Client: A tryptophan on a target helix stands out at this site. The target is a helix-turn-helix transcriptional regulator from Bacillaceae, and my binder is a nanobody, numbered sequentially.

Target: MECYVNTWIDKRGYKKKWLADQLGVSDNVFSRWVNGRSIPSLENALRLAAILECRVEDLWKLSK

Starting nanobody: QVQLQESGGGSVQAGGSLRLSCVASGSSISLLLVDWYRQAPGKQRELVAGIARSGTTNYGDFVKGRFTISRDNAKNTVYLQMDSLKPEDTAVYYCAALLFEARGGADRYWGHGTQVTVSS

Backbone model:
């Protein structure tokens, strides 16, 4: 699984702490998503994609 | 359907101040993630400020403490107080809102924009 969340956060100009607050998760939980150490629930993935104005498949891609 | 209406734009001299308003209808502003964006001619739209449902705020790096986003739930309105304005702040400013639906979806809504012009 490849994670592109950090790339999109930088592109849109958001702060990670603020995004974590929007999703109702701790900074540690959010950091684990960005670092690829865990995968969010589908609901949180969809909400993050909506905030970042992209698709879930732009944020997480299966390795080839 | 959420509708957003911006107001408060206009022309000011450098160093001046303006307060932009974004009035929401169709939903309570307290349920919305509300952002201000701006777009100057020939440039990409950029995030100016955002206010979360919790009230936590976020600012673009270029703001450097000059702008303040706030919310008045009773008036269903989000404000952007813009101080120490510079000519490079000249742009159309847009209010945008994101509504998270109970079933996990999200819808984004945009206002029409209000022009801010800062002259030297």
């Amino acid at each position: 699984m490849e994670c592109y969340v950090n790339t999109w956060i930088d592109k849109r100009g958001y702060k990670k702490k603020w995004l974590a607050d929007q999703l109702g998760v701790s900074d540690n939980v959010f950091s684990r998503w960005v670092n690829g150490r865990s995968i969010p629930s589908l609901e949180n993935a969809l909400r993050l994609a909506a905030i970042l104005e992209c698709r879930v498949e732009d944020l997480w891609k299966l390795s080839k | 359907q959420v509708q957003l209406q911006e107001s408060g734009g206009g022309s000011v001299q450098a160093g001046g101040s303006l307060r932009l308003s974004c009035v929401a209808s169709g939903s309570s502003i307290s349920l919305l993630l509300v952002d201000w964006y701006r777009q100057a001619p020939g440039k990409q739209r950029e995030l100016v400020a955002g206010i979360a449902r919790s009230g936590t705020t976020n600012y673009g790096d270029f703001v450097k403490g000059r702008f303040t986003i706030s919310r008045d739930n009773a008036k269903n309105t989000v404000y952007l107080q813009m101080d120490s304005l510079k000519p490079e702040d000249t742009a159309v400013y847009y209010c945008a809102a994101l509504l998270f639906e109970a079933r996990g979806g999200a819808d984004r809504y945009w206002g029409h924009g209000t022009q801010v012009t800062v002259s030297s």

Consultant: That is Trp18. The structures and binding outcomes here all come from prediction, not measurement. Initially, the binder's CDR1 and CDR2 loops meet Trp18, CDR3 lies against the target's Arg47, Ala50 and Ile51, and the framework reaches its Tyr14, Lys15 and Glu53.

Client: Can I order Ala52Gly/Thr56Ser/Arg103Gly without losing binding?

Consultant: Yes, predicted binding improves, so this becomes the best design so far. In CDR2, both smaller residues give up packing on the target's Trp18, while Ser56 keeps the hydrogen bonds to Trp18 and Asp21 and adds Gln22. Position 103 in CDR3 makes no lasting contact either way. Less crowding may help, but no edit is isolated.

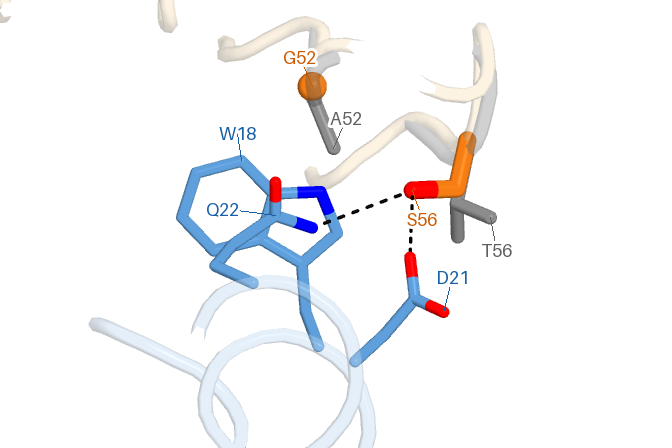
Thr56Ser and Ala52Gly beside the target's Trp18, Asp21 and Gln22, with old side chains gray, new ones orange and target residues blue. In every panel, a dashed line is a polar contact in that particular model; the text goes by what most predictions agree on, which may be fewer bonds.

Client: Is adding Leu33Ile bad news for binding?

Consultant: No, the prediction is good news, and it carries forward. This CDR1 position packs against the target's Trp18, Gln22 and Ile51 before and after. Isoleucine's branching may fit better, though the contacts don't show why.

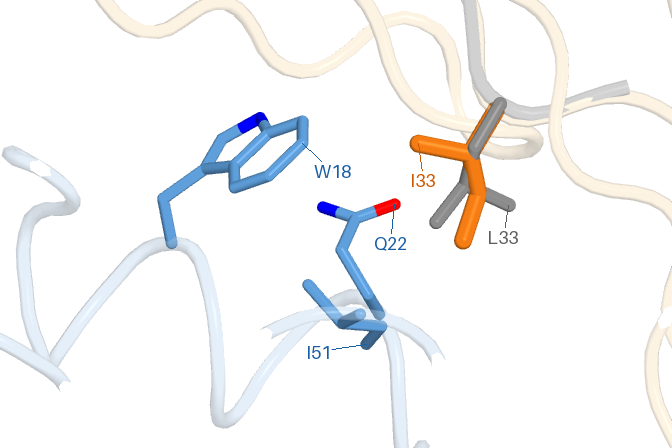
Leu33Ile with the target's Trp18, Gln22 and Ile51.

Client: Might Leu32Phe/Ser54Arg/Glu101Tyr bind more poorly?

Consultant: No, it should bind better, and all three edits stay. In CDR2, Ser54 hydrogen-bonds to the target's Asp21, whereas Arg54 forms a salt bridge with it and bonds to its backbone. The binder's Arg53 also no longer sits near the like-charged target Arg47. Phe32 makes no stable contact, and Tyr101 retains the backbone bond to Arg47. Better charge pairing is plausible, though credit is shared.

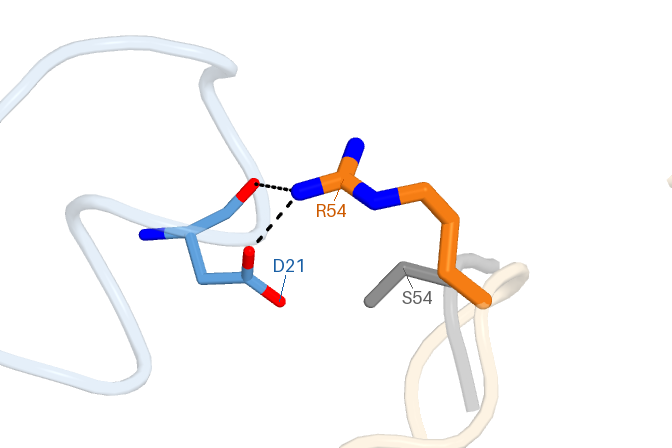
Ser54Arg with the target's Asp21.

Client: What is the impact of Gly50Gln/Gly52Leu/Ser56Gly?

Consultant: Predicted binding falls sharply, with no reliable pose. Both CDR2 glycines only graze the target's Trp18, so larger residues may crowd it. Gly56 also lacks the hydroxyl that serine offers the target's Asp21 and Gln22.

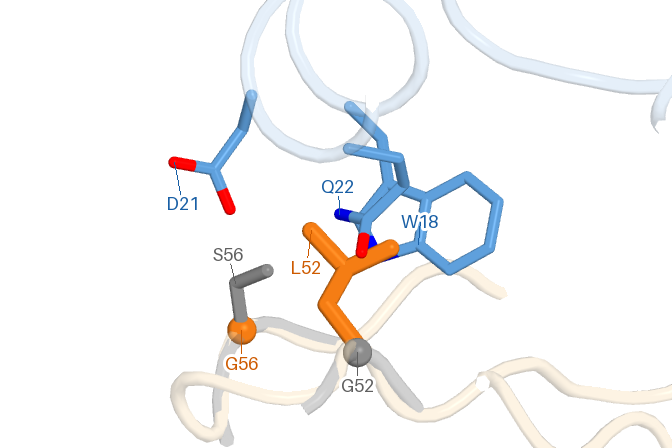
Ser56Gly and Gly52Leu laid onto the earlier design's pose, with the target's Trp18, Asp21 and Gln22.

Client: Should I prioritize Gly52Asn/Phe100Leu/Arg108Asn?

Consultant: No, expected binding drops steeply, and the placement becomes uncertain. In the best design so far, CDR3's Phe100 packs on the target's Leu23, Arg47 and Ile51, while Arg108 bonds to the backbone of Ala50 and Ile51. Shorter replacements may not reach, and position 52 grows again.

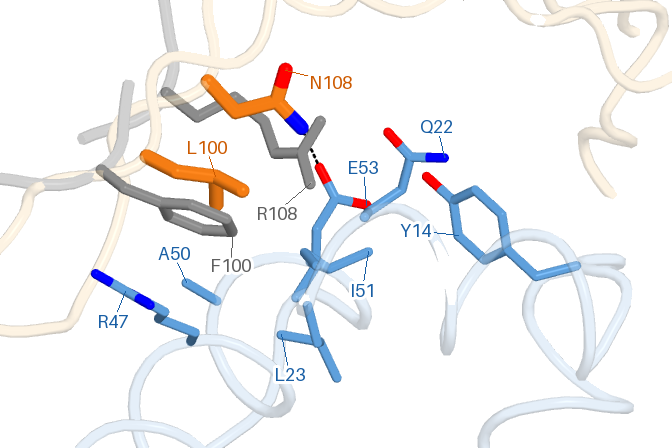
Phe100Leu and Arg108Asn near the target's Leu23, Arg47, Ala50, Ile51 and Glu53.

Client: Is Gly52Tyr/Ser56Gly/Tyr59Phe safe to order?

Consultant: No, binding likely drops a long way, and no convincing pose emerges. Tyr59 bonds to the target's Lys15 through its backbone, which phenylalanine could also do. I suspect the large ring at 52 or the missing hydroxyl at 56.

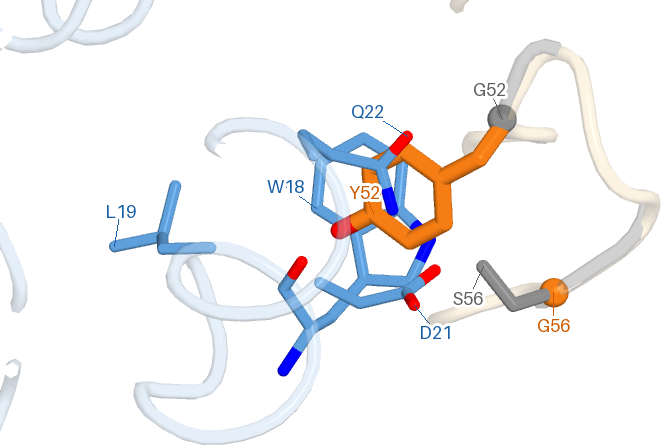
Gly52Tyr and Ser56Gly laid onto the earlier design's pose, with the target's Trp18, Asp21 and Gln22.

Client: Is Arg53Ser/Arg54His/Phe100Asn bad news?

Consultant: Yes, modelled binding is weaker. Ser53 loses the bond to the target's Gln22 backbone, and His54 loses hold of Asp21. Asn100 hydrogen-bonds to the target's Arg47 but stops packing on Leu23 and Ile51. The binder's Tyr101 lets go of Arg47, while its Gly103 gains a backbone bond to Glu43. The new bonds apparently don't cover the losses.

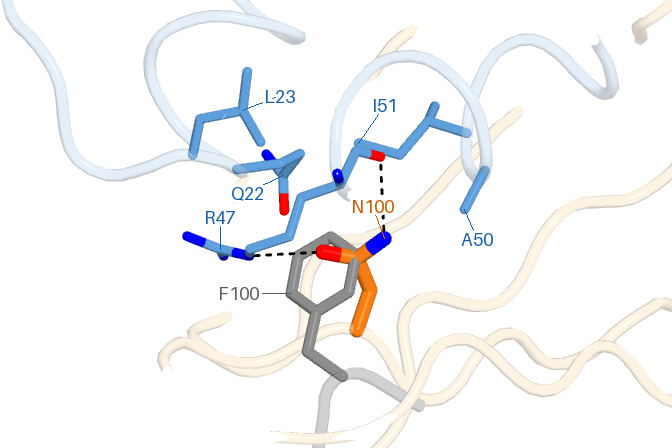
Phe100Asn with the target's Leu23, Arg47 and Ile51.

Client: Might Gly50Asp/Ile51Val/Arg54Lys bind more poorly?

Consultant: Yes, much poorer binding is expected, without a trustworthy pose. The binder's Ile51 only brushes the target's Trp18, and lysine keeps the positive charge at 54. An acid at 50, beside that ring, seems the likelier problem.

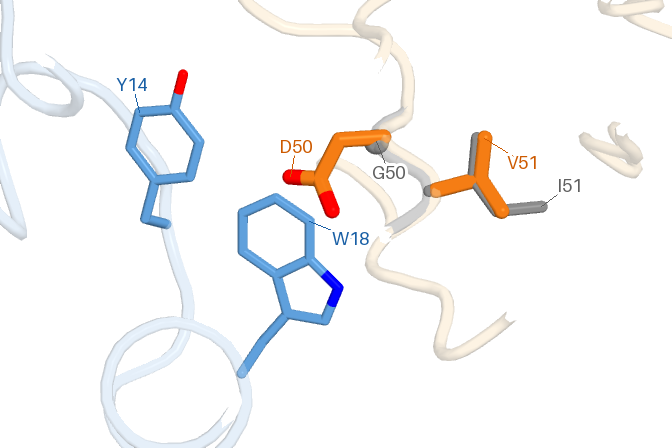
Gly50Asp and the binder's Ile51Val laid onto the earlier design's pose, with the target's Tyr14 and Trp18.

Client: Identify the impact of Asn58Glu.

Consultant: Computed binding strength decreases greatly. Like asparagine, this CDR2 glutamate bonds to the target's Lys15 backbone and packs on Lys15 and Trp18, and it adds Tyr14. The contacts don't explain the fall, but partly burying a charge among aromatic rings could.

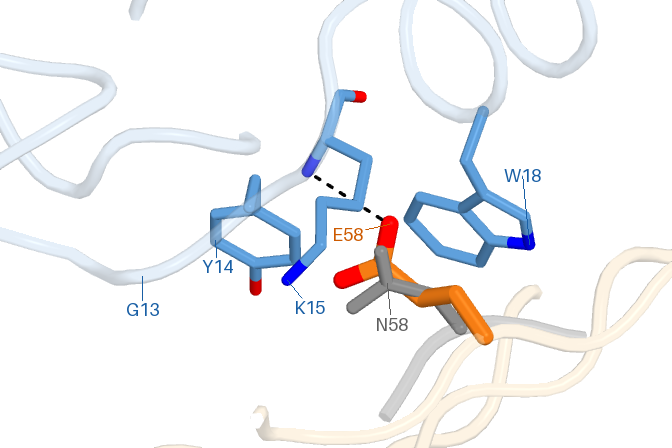
Asn58Glu with the target's Tyr14, Lys15 and Trp18.

Client: Should Ile51Trp/Gly52Tyr/Tyr101Gln be a priority?

Consultant: No, predicted binding is far weaker, and the pose is unresolved. Glutamine could preserve the backbone bond from 101 to the target's Arg47, so suspicion falls on the bulky CDR2 rings next to Trp18.

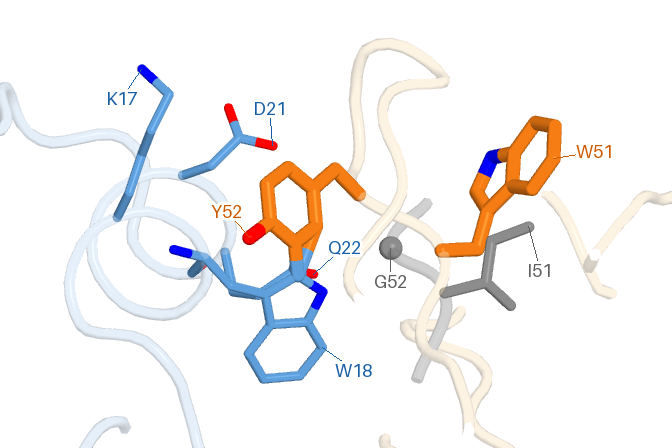
Gly52Tyr and the binder's Ile51Trp near the target's Trp18, Asp21 and Gln22.

Client: Can I order Ile33Thr/Thr57Val/Tyr59Gly without worry?

Consultant: No, binding should fall heavily, with no dependable pose. Threonine offers less hydrophobic surface where Ile33 packs on the target's Trp18 and Gln22. Thr57 hardly meets the target, but Gly59 may loosen the backbone that bonds to Lys15.

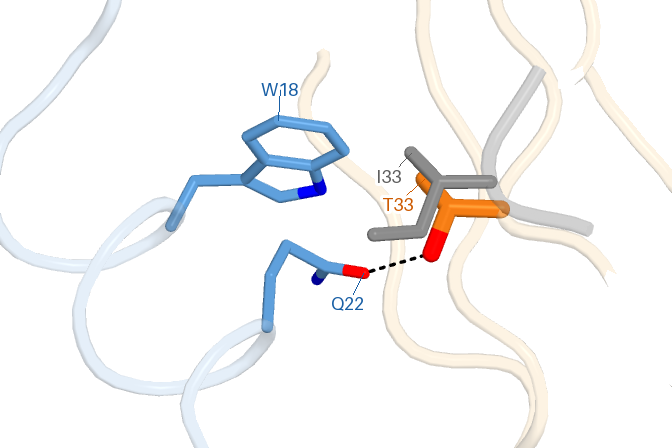
Ile33Thr with the target's Trp18 and Gln22.

Client: Does Arg53Ser/Ser56Lys/Leu98Met spell trouble?

Consultant: Yes, the predicted loss is large. Ser53 again loses the target's Gln22 backbone. Lys56 keeps its backbone bond to Trp18 but merely rests against Asp21, losing serine's side-chain bonds. In CDR3, Met98 packs on the target's Ala50 and Ile51 as leucine does, which points toward the CDR2 edits.

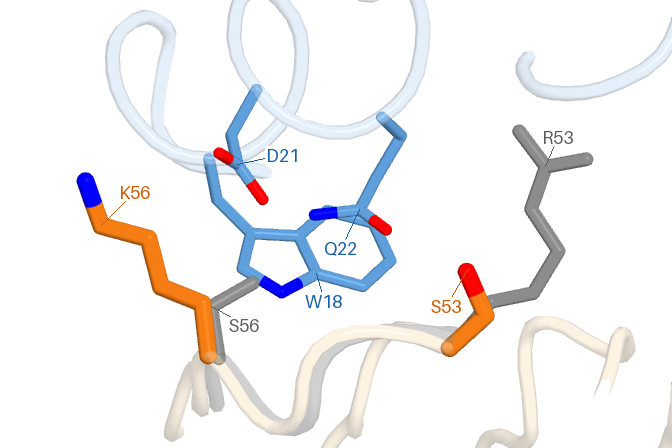
Ser56Lys and Arg53Ser with the target's Trp18, Asp21 and Gln22.

Client: Would you expect Phe32Tyr/Leu99Arg/Asp107Glu to bind more poorly?

Consultant: No, binding should be similar, so the best design so far stands. None of these CDR1 and CDR3 positions steadily touches the target before or after, which probably explains the tolerance.

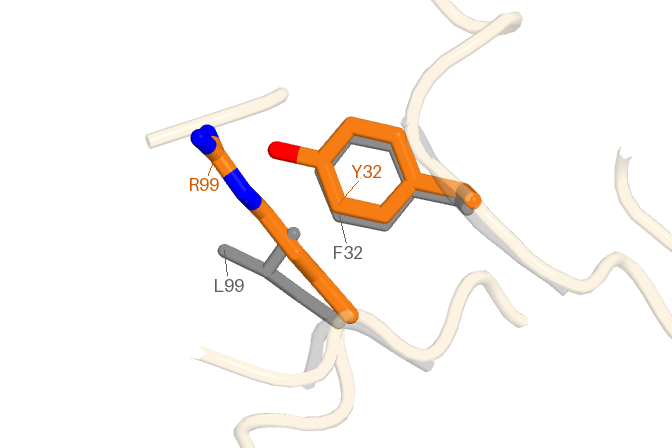
Phe32Tyr and Leu99Arg, with no target residue close enough to draw.

Client: How does Gly50Ile/Thr57Tyr/Asn58Leu affect binding?

Consultant: Predicted strength decreases severely. Ile50 and Leu58 both pack on the target's Tyr14 and Trp18, while Tyr57 stays peripheral. The binder's Ile33 gains the target's Ile51, but its Asp35 loses the hydrogen bond to Tyr14, and its Tyr59 and Asp61 both lose Lys15. The added bulk may displace those polar pairs.

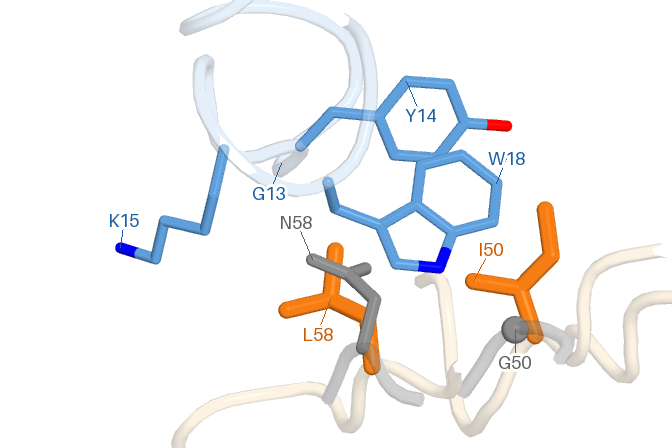
Asn58Leu and Gly50Ile with the target's Tyr14, Lys15 and Trp18.

Client: Should I prioritize Asn58Leu alone?

Consultant: Yes, predicted binding rises, making this the best design so far. Leucine packs on the target's Tyr14, Lys15 and Trp18. Asparagine's bond to Lys15 goes, as do the binder's Tyr59 bond to Lys15 and a Ser56 bond to Trp18. Glutamate touches the same residues and fares badly, so this patch seems to prefer a nonpolar side chain. The previous mutant's loss therefore probably involves Gly50Ile or Thr57Tyr.

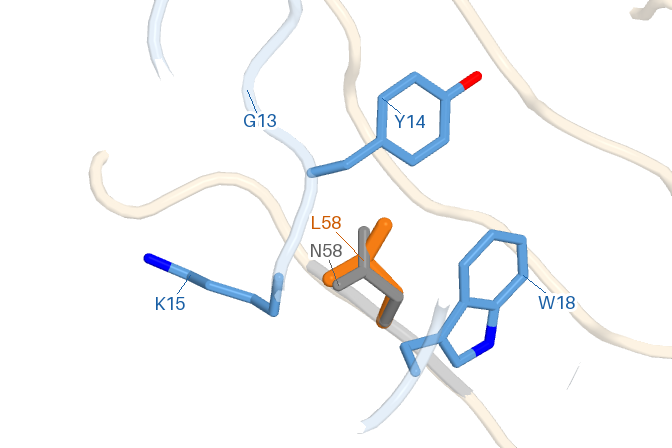
Asn58Leu with the target's Tyr14, Lys15 and Trp18.

Client: Can I add Leu98Ser/Phe100Tyr/Gly104Tyr without losing binding?

Consultant: No, a major drop is predicted, with no credible pose. Serine likely forfeits Leu98's packing on the target's Ala50 and Ile51. Tyr100 adds a hydroxyl where phenylalanine packs on Arg47 and Ile51, and Tyr104 adds bulk where glycine skims Glu43, Leu46 and Arg47. Any could contribute.

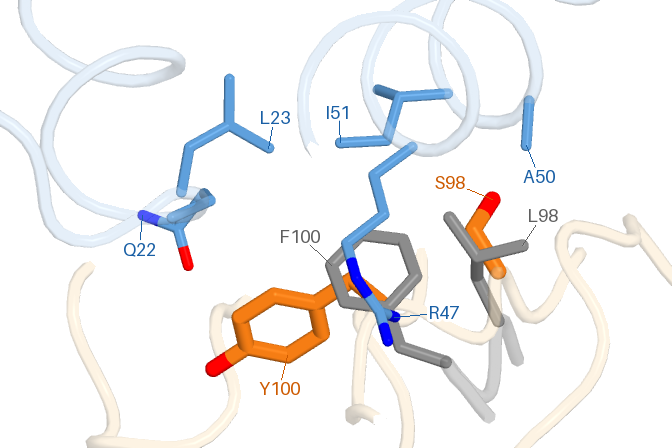
Phe100Tyr and Leu98Ser near the target's Arg47, Ala50 and Ile51.

Client: Is Gly50Pro/Phe100Lys/Gly104Thr bad news?

Consultant: Yes, expected binding is much worse. Pro50 presses on the target's Tyr14 and Trp18, Thr104 grazes Ala50, and the binder's Ile33 picks up the target's Ile51. However, Lys100 loses phenylalanine's packing and scarcely reaches the target's Arg47, which may repel it. The binder's Tyr101 also loses its bond there.

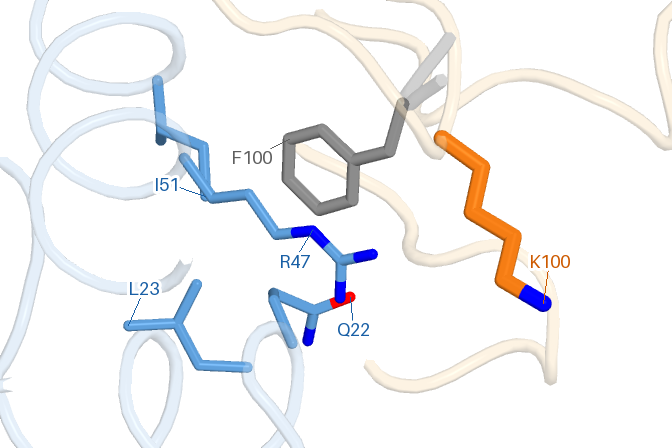
Phe100Lys with the target's Leu23, Arg47 and Ile51.

Client: Which design is best overall?

Consultant: The one carrying Leu32Phe/Leu33Ile/Ala52Gly/Ser54Arg/Thr56Ser/Asn58Leu/Glu101Tyr/Arg103Gly. It is predicted to bind far better than the start, with a confidently modelled interface.

Final nanobody: QVQLQESGGGSVQAGGSLRLSCVASGSSISLFIVDWYRQAPGKQRELVAGIGRRGSTLYGDFVKGRFTISRDNAKNTVYLQMDSLKPEDTAVYYCAALLFYAGGGADRYWGHGTQVTVSS

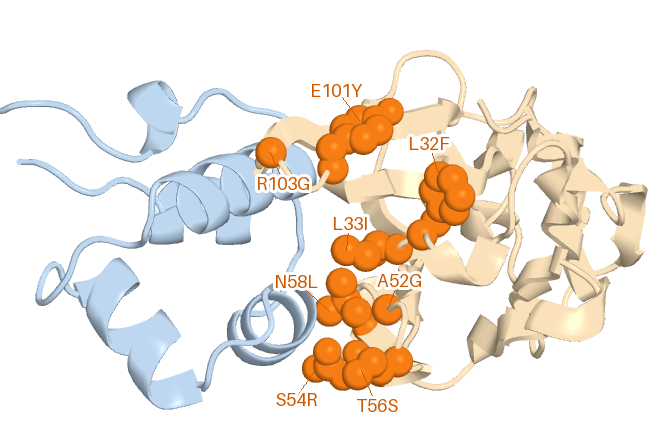
The final complex, with the target pale blue, the binder pale orange and side chains that differ from the start as orange spheres.

Client: What does this target want from a binder?

Consultant: The predictions favor nonpolar packing around the target's Trp18, from the binder's Ile33 and Leu58, with room left by glycines at 50 and 52. The target's Asp21 and Gln22 suit a small hydroxyl at 56 and arginines at 53 and 54. Its Arg47, Ala50 and Ile51 suit hydrophobic Leu98 and Phe100, edged by hydrogen bonds from the Tyr101 backbone and Arg108.

The favored design also keeps the binder's Asp35, Tyr37 and Leu47 against the target's Tyr14, with salt bridges from Asp61 to the target's Lys15 and from Arg45 and Arg108 to its Glu53.

The predictions argue against an acid at 58, bulk at 50 or 52, and replacing Ser56 or Phe100, although only the first warning rests on a single edit.